Scientist: The target is a DUF4259 domain-containing protein: MGAWGSGLFDNDNALDVMGDLEDSTPQGRPDLVVAALDEVLLADGYIEAPEMSAAVAAAAAVGAVVNPGAAVEESSRPHWLAADAFEVDEELIEKSRRVLRRAIRAQDNEWYELWAESGTADEMVESCQRALAWLGDRDD

The starting minibinder is: SMRERMRERTQIILANANVNHLYYKRRLARARSEGSPQETVRGFETKVIIQEIEIAIAEAILAALA

Structure prediction before any mutation:
Amino acid sequence: MGAWGSGLFDNDNALDVMGDLEDSTPQGRPDLVVAALDEVLLADGYIEAPEMSAAVAAAAAVGAVVNPGAAVEESSRPHWLAADAFEVDEELIEKSRRVLRRAIRAQDNEWYELWAESGTADEMVESCQRALAWLGDRDD
Amino acid sequence: SMRERMRERTQIILANANVNHLYYKRRLARARSEGSPQETVRGFETKVIIQEIEIAIAEAILAALA
């Protein structure tokens, strides 16, 4: 299982976001993605696991749209998630990068705490880093 | 190999189930301490049990693939 399938979409919160996106139109999807990302980006302090996991799933979806060739090997990839699934601009890409970088920082992060407590934080971090690569990560 | 791919997928399922198990145990403890409605408490209890079953299944599969 590659970066996508490594747990980013195997939880209830991620599946809820992906279901909402599937049920929407290509024109409606960007607003749903932004809303999920902003739950993390606008958070003041401690971020709970549901918000983080949903935001990470949304960020990975953006990565799959902008780099569909790299994401095609993922076993958990939703069938509707193609290059034309929704419009992606540079702001959406940057928000997605920020979420993925936030997700792998341990401070004030329930998502990270749960993966670390289960002994699998390294796998989660690697999955987020692969999704960052799909987005054309320009950060050091 | 197909066997190694199955092992890797099962390990991912197990990792997620462990994370979800820890999460729902936190939510269950919070619901009890806050005096949440019994339906809410039972909902989290059910989620915890589902994850325990998923963990047990995944562990059995990994043992069989060892």

All structures and outcomes here are computed predictions, not measurements.

Are leucine in place of binder Arg30 and glutamate in place of Lys47 predicted to be an improvement?

Colleague: No, roughly equal. Arg30, on the first helix, loses its salt bridge to target Glu48, and Lys47, on the second, loses one to target Asp12. Both bridges seem dispensable here, and the start remains the baseline.

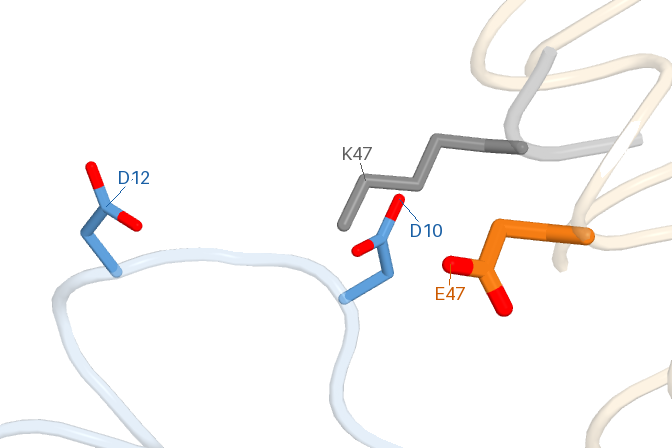
Glutamate in place of Lys47 near target Asp10 and Asp12, with the old side chain gray, the new orange and target residues blue. Throughout, dashed lines are the polar contacts of just the one model drawn; some don't hold up in repeat predictions, and the text doesn't count them.

Scientist: Verdict on valine in place of Leu22 and phenylalanine in place of Tyr24?

Colleague: Predicted neutral. Valine keeps touching target Glu117 and trades Ser118 for Leu114. Phenylalanine lacks the hydroxyl that hydrogen-bonds to target Asp12. Neither replacement is kept.

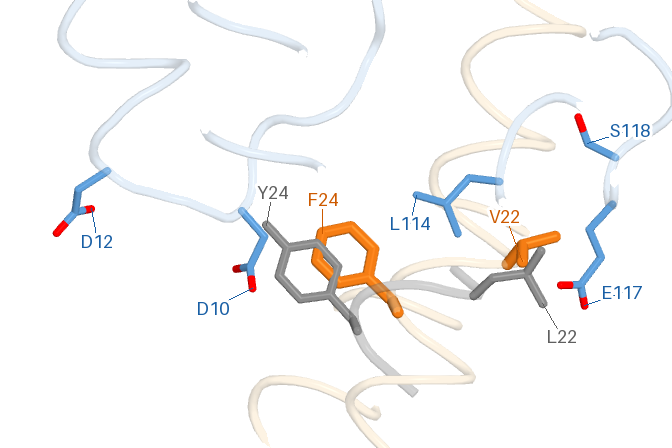
Valine and phenylalanine at 22 and 24, with target Asp12, Leu114 and Glu117.

Scientist: Would proline in place of Ile12 and leucine in place of Asn16 make the binder better?

Colleague: Probably, yes, and this becomes the baseline. Proline gives up target Met1 and Gly5, while leucine exchanges target Gly7 and Asp10 for Trp4 and Gly5, keeping Trp115. The binder shifts, and its Asn20 and Tyr23 gain hydrogen bonds to the target backbone. These may help, but neither replacement can be credited alone.

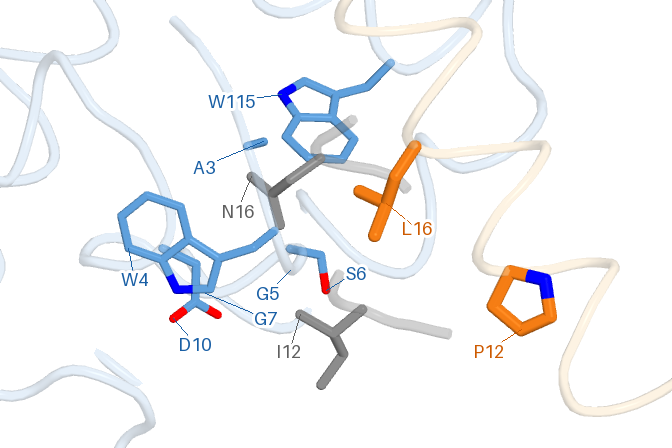
Proline and leucine at 12 and 16, with target Trp4, Gly5 and Trp115.

Scientist: Is affinity likely to rise or fall with aspartate in place of Asn20 and lysine in place of Gln51?

Colleague: Likely to fall. Lysine adds a salt bridge to target Asp12, but position 20 loses its hydrogen bond to target Ala3 and, as the binder moves, brings a negative charge beside Asp12. Repulsion may outweigh the gain.

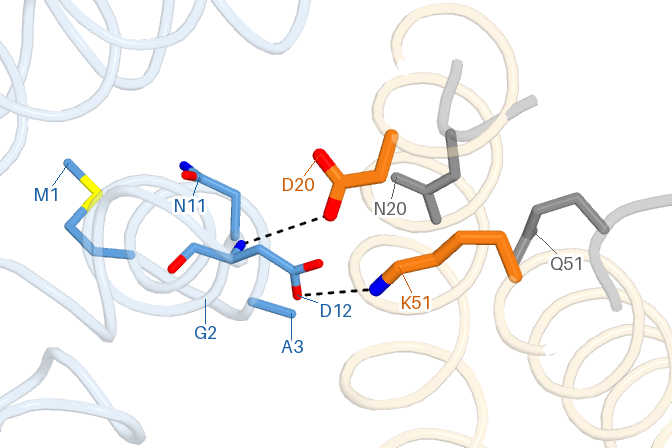
Aspartate and lysine at 20 and 51, with target Ala3 and Asp12.

Scientist: Are aspartate in place of Arg26 and methionine in place of Arg30 predicted to improve on the baseline?

Colleague: No, a large step backward, with no reliable binding arrangement. Baseline Arg26 pairs with target Glu110, Glu113 and Glu117, and Arg30 with target Glu48. Those three clustered glutamates would probably repel aspartate.

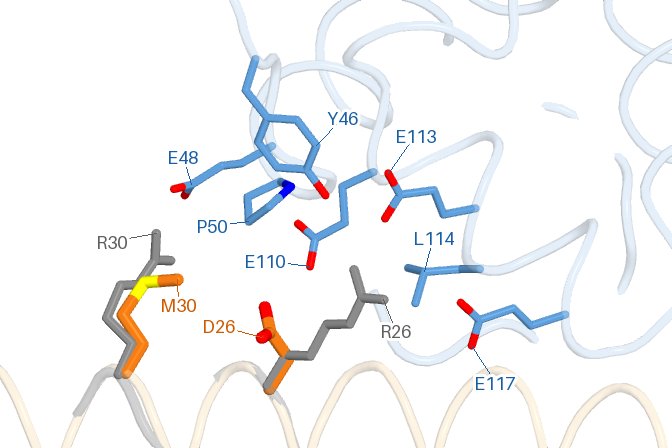
Aspartate and methionine at 26 and 30, overlaid on the earlier pose, with target Glu48, Glu110, Glu113 and Glu117.

Scientist: Verdict on tyrosine in place of Asn20 and isoleucine in place of Leu22?

Colleague: Predicted detrimental. Isoleucine adds contact with target Ser118, but tyrosine rests on target Asn11 without asparagine's bond to Ala3. Binder Leu16 also leaves target Trp4 and Gly5, so the bulky ring may be displacing the helix.

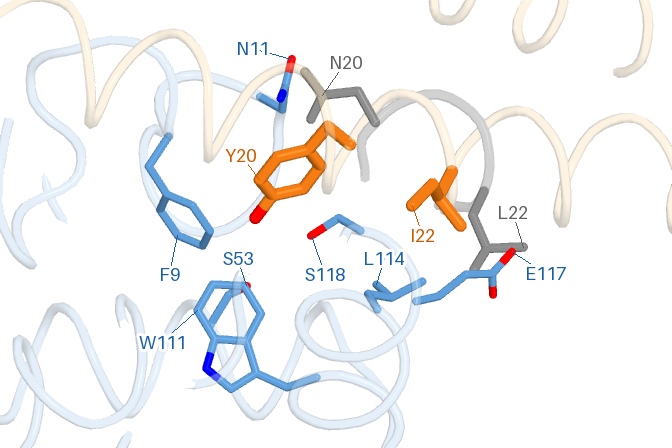
Tyrosine and isoleucine at 20 and 22, with target Asn11 and Ser118.

Scientist: Would leucine in place of both Ala15 and Arg27 help?

Colleague: Probably not; it looks worse. Leu15 reaches target Thr120, which alanine only grazes. Leu27, however, loses arginine's salt bridge to target Glu110 and most of its contact with Pro50, plausibly the greater cost.

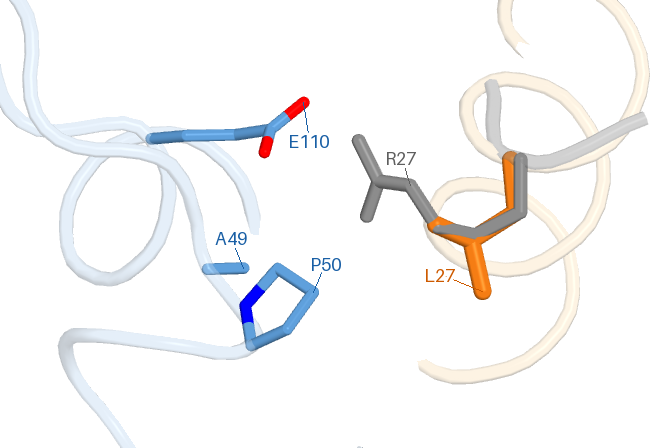
Leucine in place of Arg27, with target Pro50 and Glu110.

Scientist: How is affinity likely to respond to aspartate in place of Asn20 and glycine in place of Tyr23?

Colleague: It probably holds. Hydrogen bonds to target Met1, Ala3 and Asn13 disappear, along with the ring's packing. The binder resettles, perhaps compensating as its Ala15 meets target Thr120 and its Tyr24 bonds to target Asp12. The baseline stays.

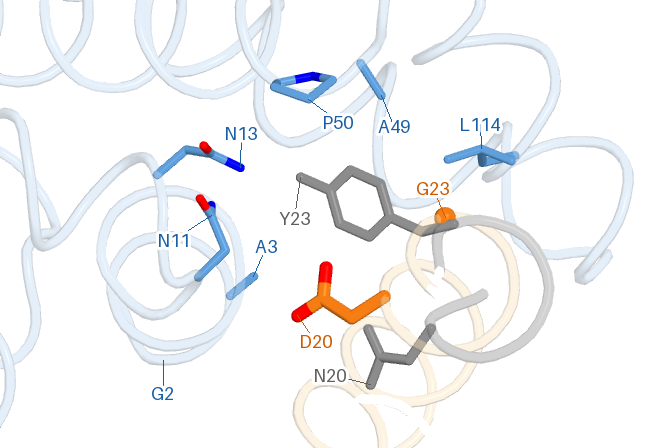
Aspartate and glycine at 20 and 23, with target Ala3, Asn13 and Leu114.

Scientist: Are glutamine in place of Ala15 and isoleucine in place of Tyr23 a predicted improvement?

Colleague: No, a major step backward, and the binder cannot be placed with confidence. Baseline Ala15 makes little contact, whereas Tyr23 lies against target Met1, Ala49, Pro50 and Leu114. Branched isoleucine may fit there poorly, though glutamine could contribute.

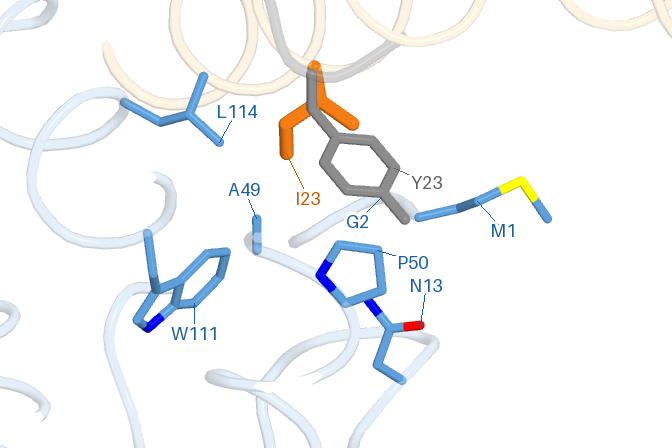
Isoleucine in place of Tyr23, with target Ala49, Pro50 and Leu114.

Scientist: Verdict on isoleucine in place of both Tyr23 and Tyr24?

Colleague: Predicted strongly detrimental, with no dependable model of the complex. The tyrosines hydrogen-bond to the backbone of target Met1 and Gly2, which isoleucine side chains cannot do.

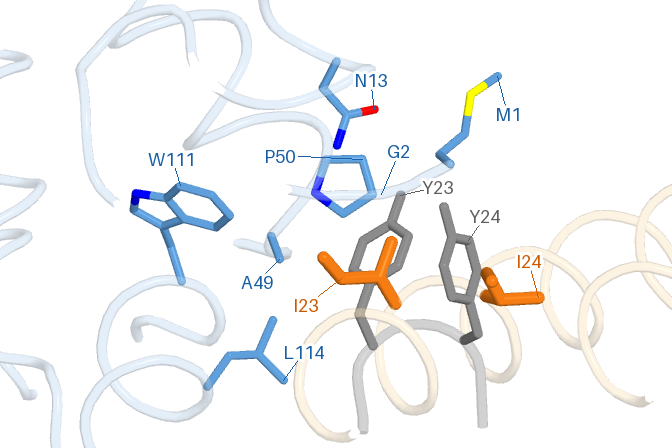
Isoleucines at 23 and 24, with target Met1 and Gly2.

Scientist: Would glutamate in place of Val19 and tryptophan in place of Tyr23 make it better?

Colleague: Probably not; it looks far worse, and its placement is uncertain. Val19 sits against target Trp115 and Ser118, where burying a charge could be costly. Tryptophan may also be too large for tyrosine's space.

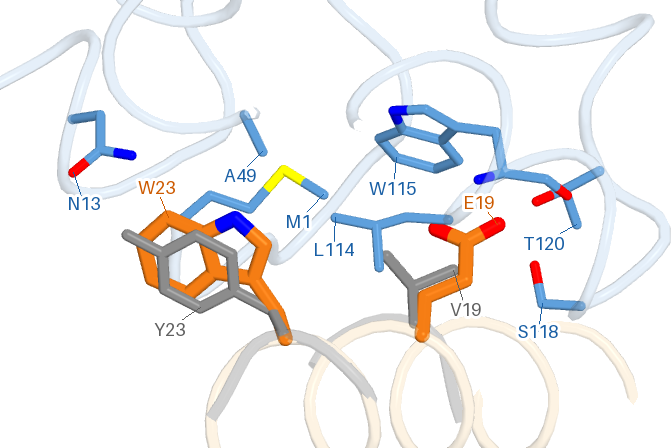
Glutamate and tryptophan at 19 and 23, overlaid on the earlier pose, with target Leu114 and Trp115.

Scientist: Is affinity likely to rise or fall with asparagine in place of Leu16 and glycine in place of Tyr23?

Colleague: Likely to rise, and both enter the baseline. Position 16 leaves target Trp4 and Gly5 to touch Asp10 and hydrogen-bond to the Gly7 backbone. Glycine sheds tyrosine's contacts, only brushing target Leu114. Binder Asn20 now bonds to the target's Asp10 backbone, and binder Tyr24 to target Asp12. Removing the ring may let the helix settle into this polar network.

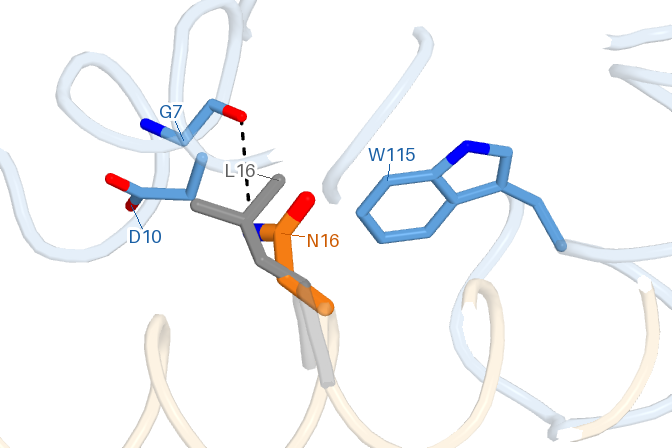
Asparagine in place of Leu16, with the old binder overlaid on the new pose, beside target Gly7, Asp10 and Trp115.

Scientist: Is histidine in place of both Arg26 and Arg27 predicted to be an improvement?

Colleague: No, a large step backward. Salt bridges to target Glu110, Glu113 and Glu117 give way to hydrogen bonds with Glu110 and Glu117. Shorter and mostly uncharged, histidine probably complements this acidic patch poorly.

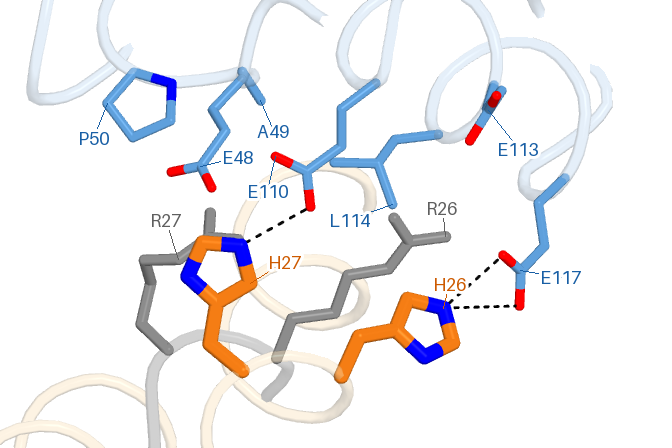
Histidines at 26 and 27, with target Glu110, Glu113 and Glu117.

Scientist: Verdict on isoleucine in place of Pro12 and phenylalanine in place of Val19?

Colleague: Predicted detrimental. Isoleucine gains packing against target Gly5 and Ser6, and phenylalanine adds target Asn11 and Trp111 to valine's partners. Yet binder Asn16 loses target Trp115, and binder Asn20 switches backbone partners. Extra bulk may disturb its neighbours.

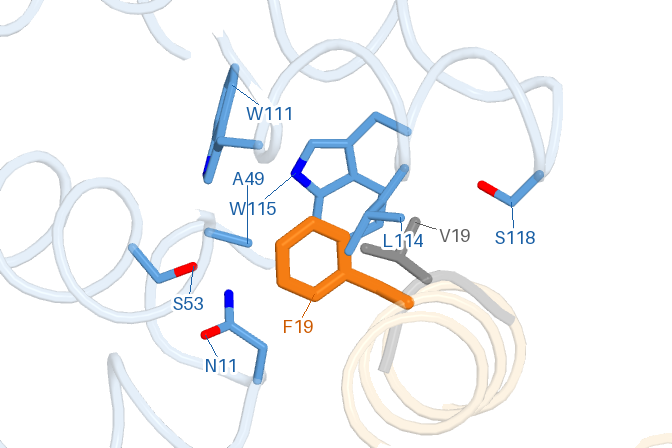
Phenylalanine in place of Val19, with target Asn11, Trp111 and Trp115.

Scientist: Would leucine in place of Ala15 and lysine in place of Arg30 help?

Colleague: Probably not; it looks much worse. The binder sits differently, with position 15 trading target Thr120 for Leu114, and lysine missing arginine's bridge to target Glu48. That bridge seems dispensable in the first trial, so crowding by leucine is the likelier cause.

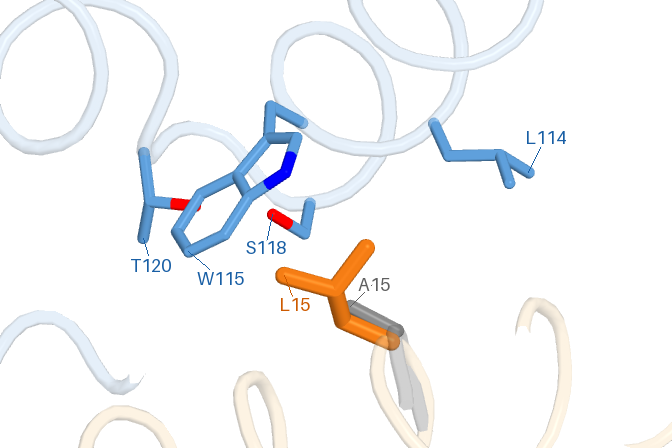
Leucine in place of Ala15, with the old binder overlaid on the new pose, beside target Leu114, Trp115 and Thr120.

Scientist: Would glutamate in place of Val19 and isoleucine in place of Gly23 be expected to gain or lose affinity?

Colleague: Likely to lose a great deal, and no trustworthy pose emerges. Glutamate would bring charge to valine's hydrophobic site on target Leu114 and Trp115, while isoleucine may crowd the space glycine leaves.

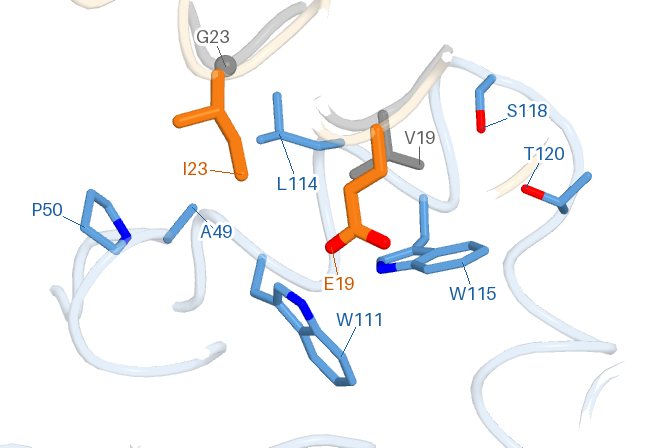
Glutamate and isoleucine at 19 and 23, overlaid on the earlier pose, with target Leu114 and Trp115.

Scientist: Are serine in place of Ala15 and phenylalanine in place of Val19 predicted to beat the baseline?

Colleague: No, they fall far behind. Serine loosens alanine's contact with target Trp115 and Thr120. Phenylalanine again reaches target Asn11 and Trp111, but the binder shifts and its asparagines lose their bonds to target Gly7 and Asp10, which may explain the drop.

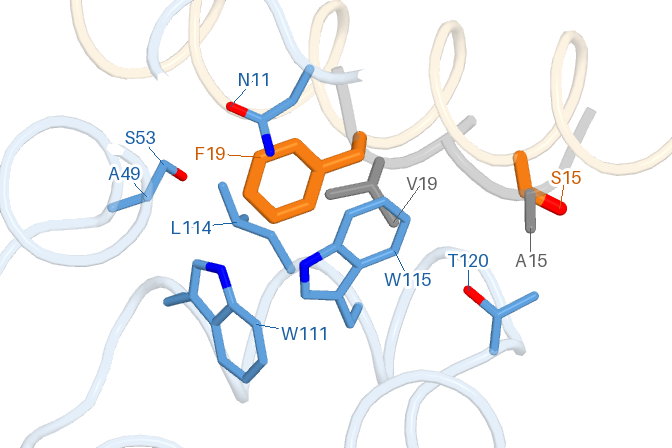
Serine and phenylalanine at 15 and 19, with target Trp111, Trp115 and Thr120.

Scientist: Verdict on histidine in place of Arg26 and phenylalanine in place of Arg27?

Colleague: Predicted severely detrimental, leaving the binding geometry unresolved. Neither ring offers arginine's reach and steady positive charge, which the target's glutamates appear to require.

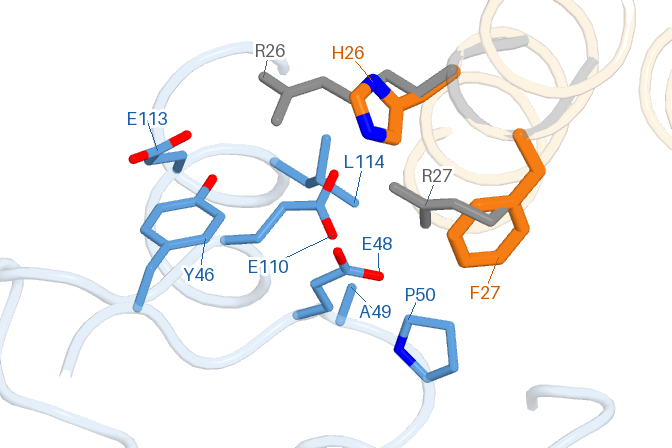
Histidine and phenylalanine at 26 and 27, overlaid on the earlier pose, with target Pro50, Glu110 and Glu113.

Scientist: Which design is best overall?

Colleague: The one with proline in place of Ile12 and glycine in place of Tyr23, with Asn16 restored. It is predicted to be far better than the start, with a confidently modelled interface: SMRERMRERTQPILANANVNHLGYKRRLARARSEGSPQETVRGFETKVIIQEIEIAIAEAILAALA

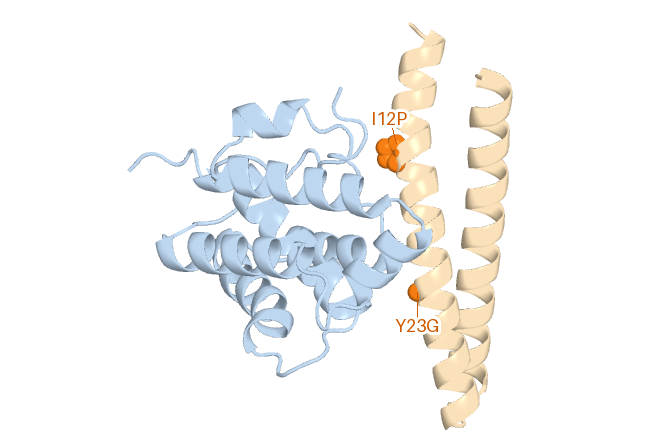
The final complex, with the target pale blue, the binder pale orange and side chains differing from the start as orange spheres.

Scientist: What does this target want from a binder?

Colleague: The predictions favor an interface carried by the binder's first helix. Arginines at 26 and 27 face target Glu110, Glu113 and Glu117. Small, nonpolar Ala15 and Val19 fit around target Trp115, while Leu22 lies against target Glu117 and Ser118. Binder Asn16, Asn20 and Tyr24 supply hydrogen bonds to target Gly7, Asp10 and Asp12, with glycine at 23 apparently leaving room. The salt bridges from binder Arg30 and Lys47 seem less important.

The predictions disfavor losing positive charge at 26 or 27, bulk at 15 or 19, glutamate at 19, and isoleucine or tryptophan at 23. Because every trial pairs two replacements, these preferences for individual positions remain inferences.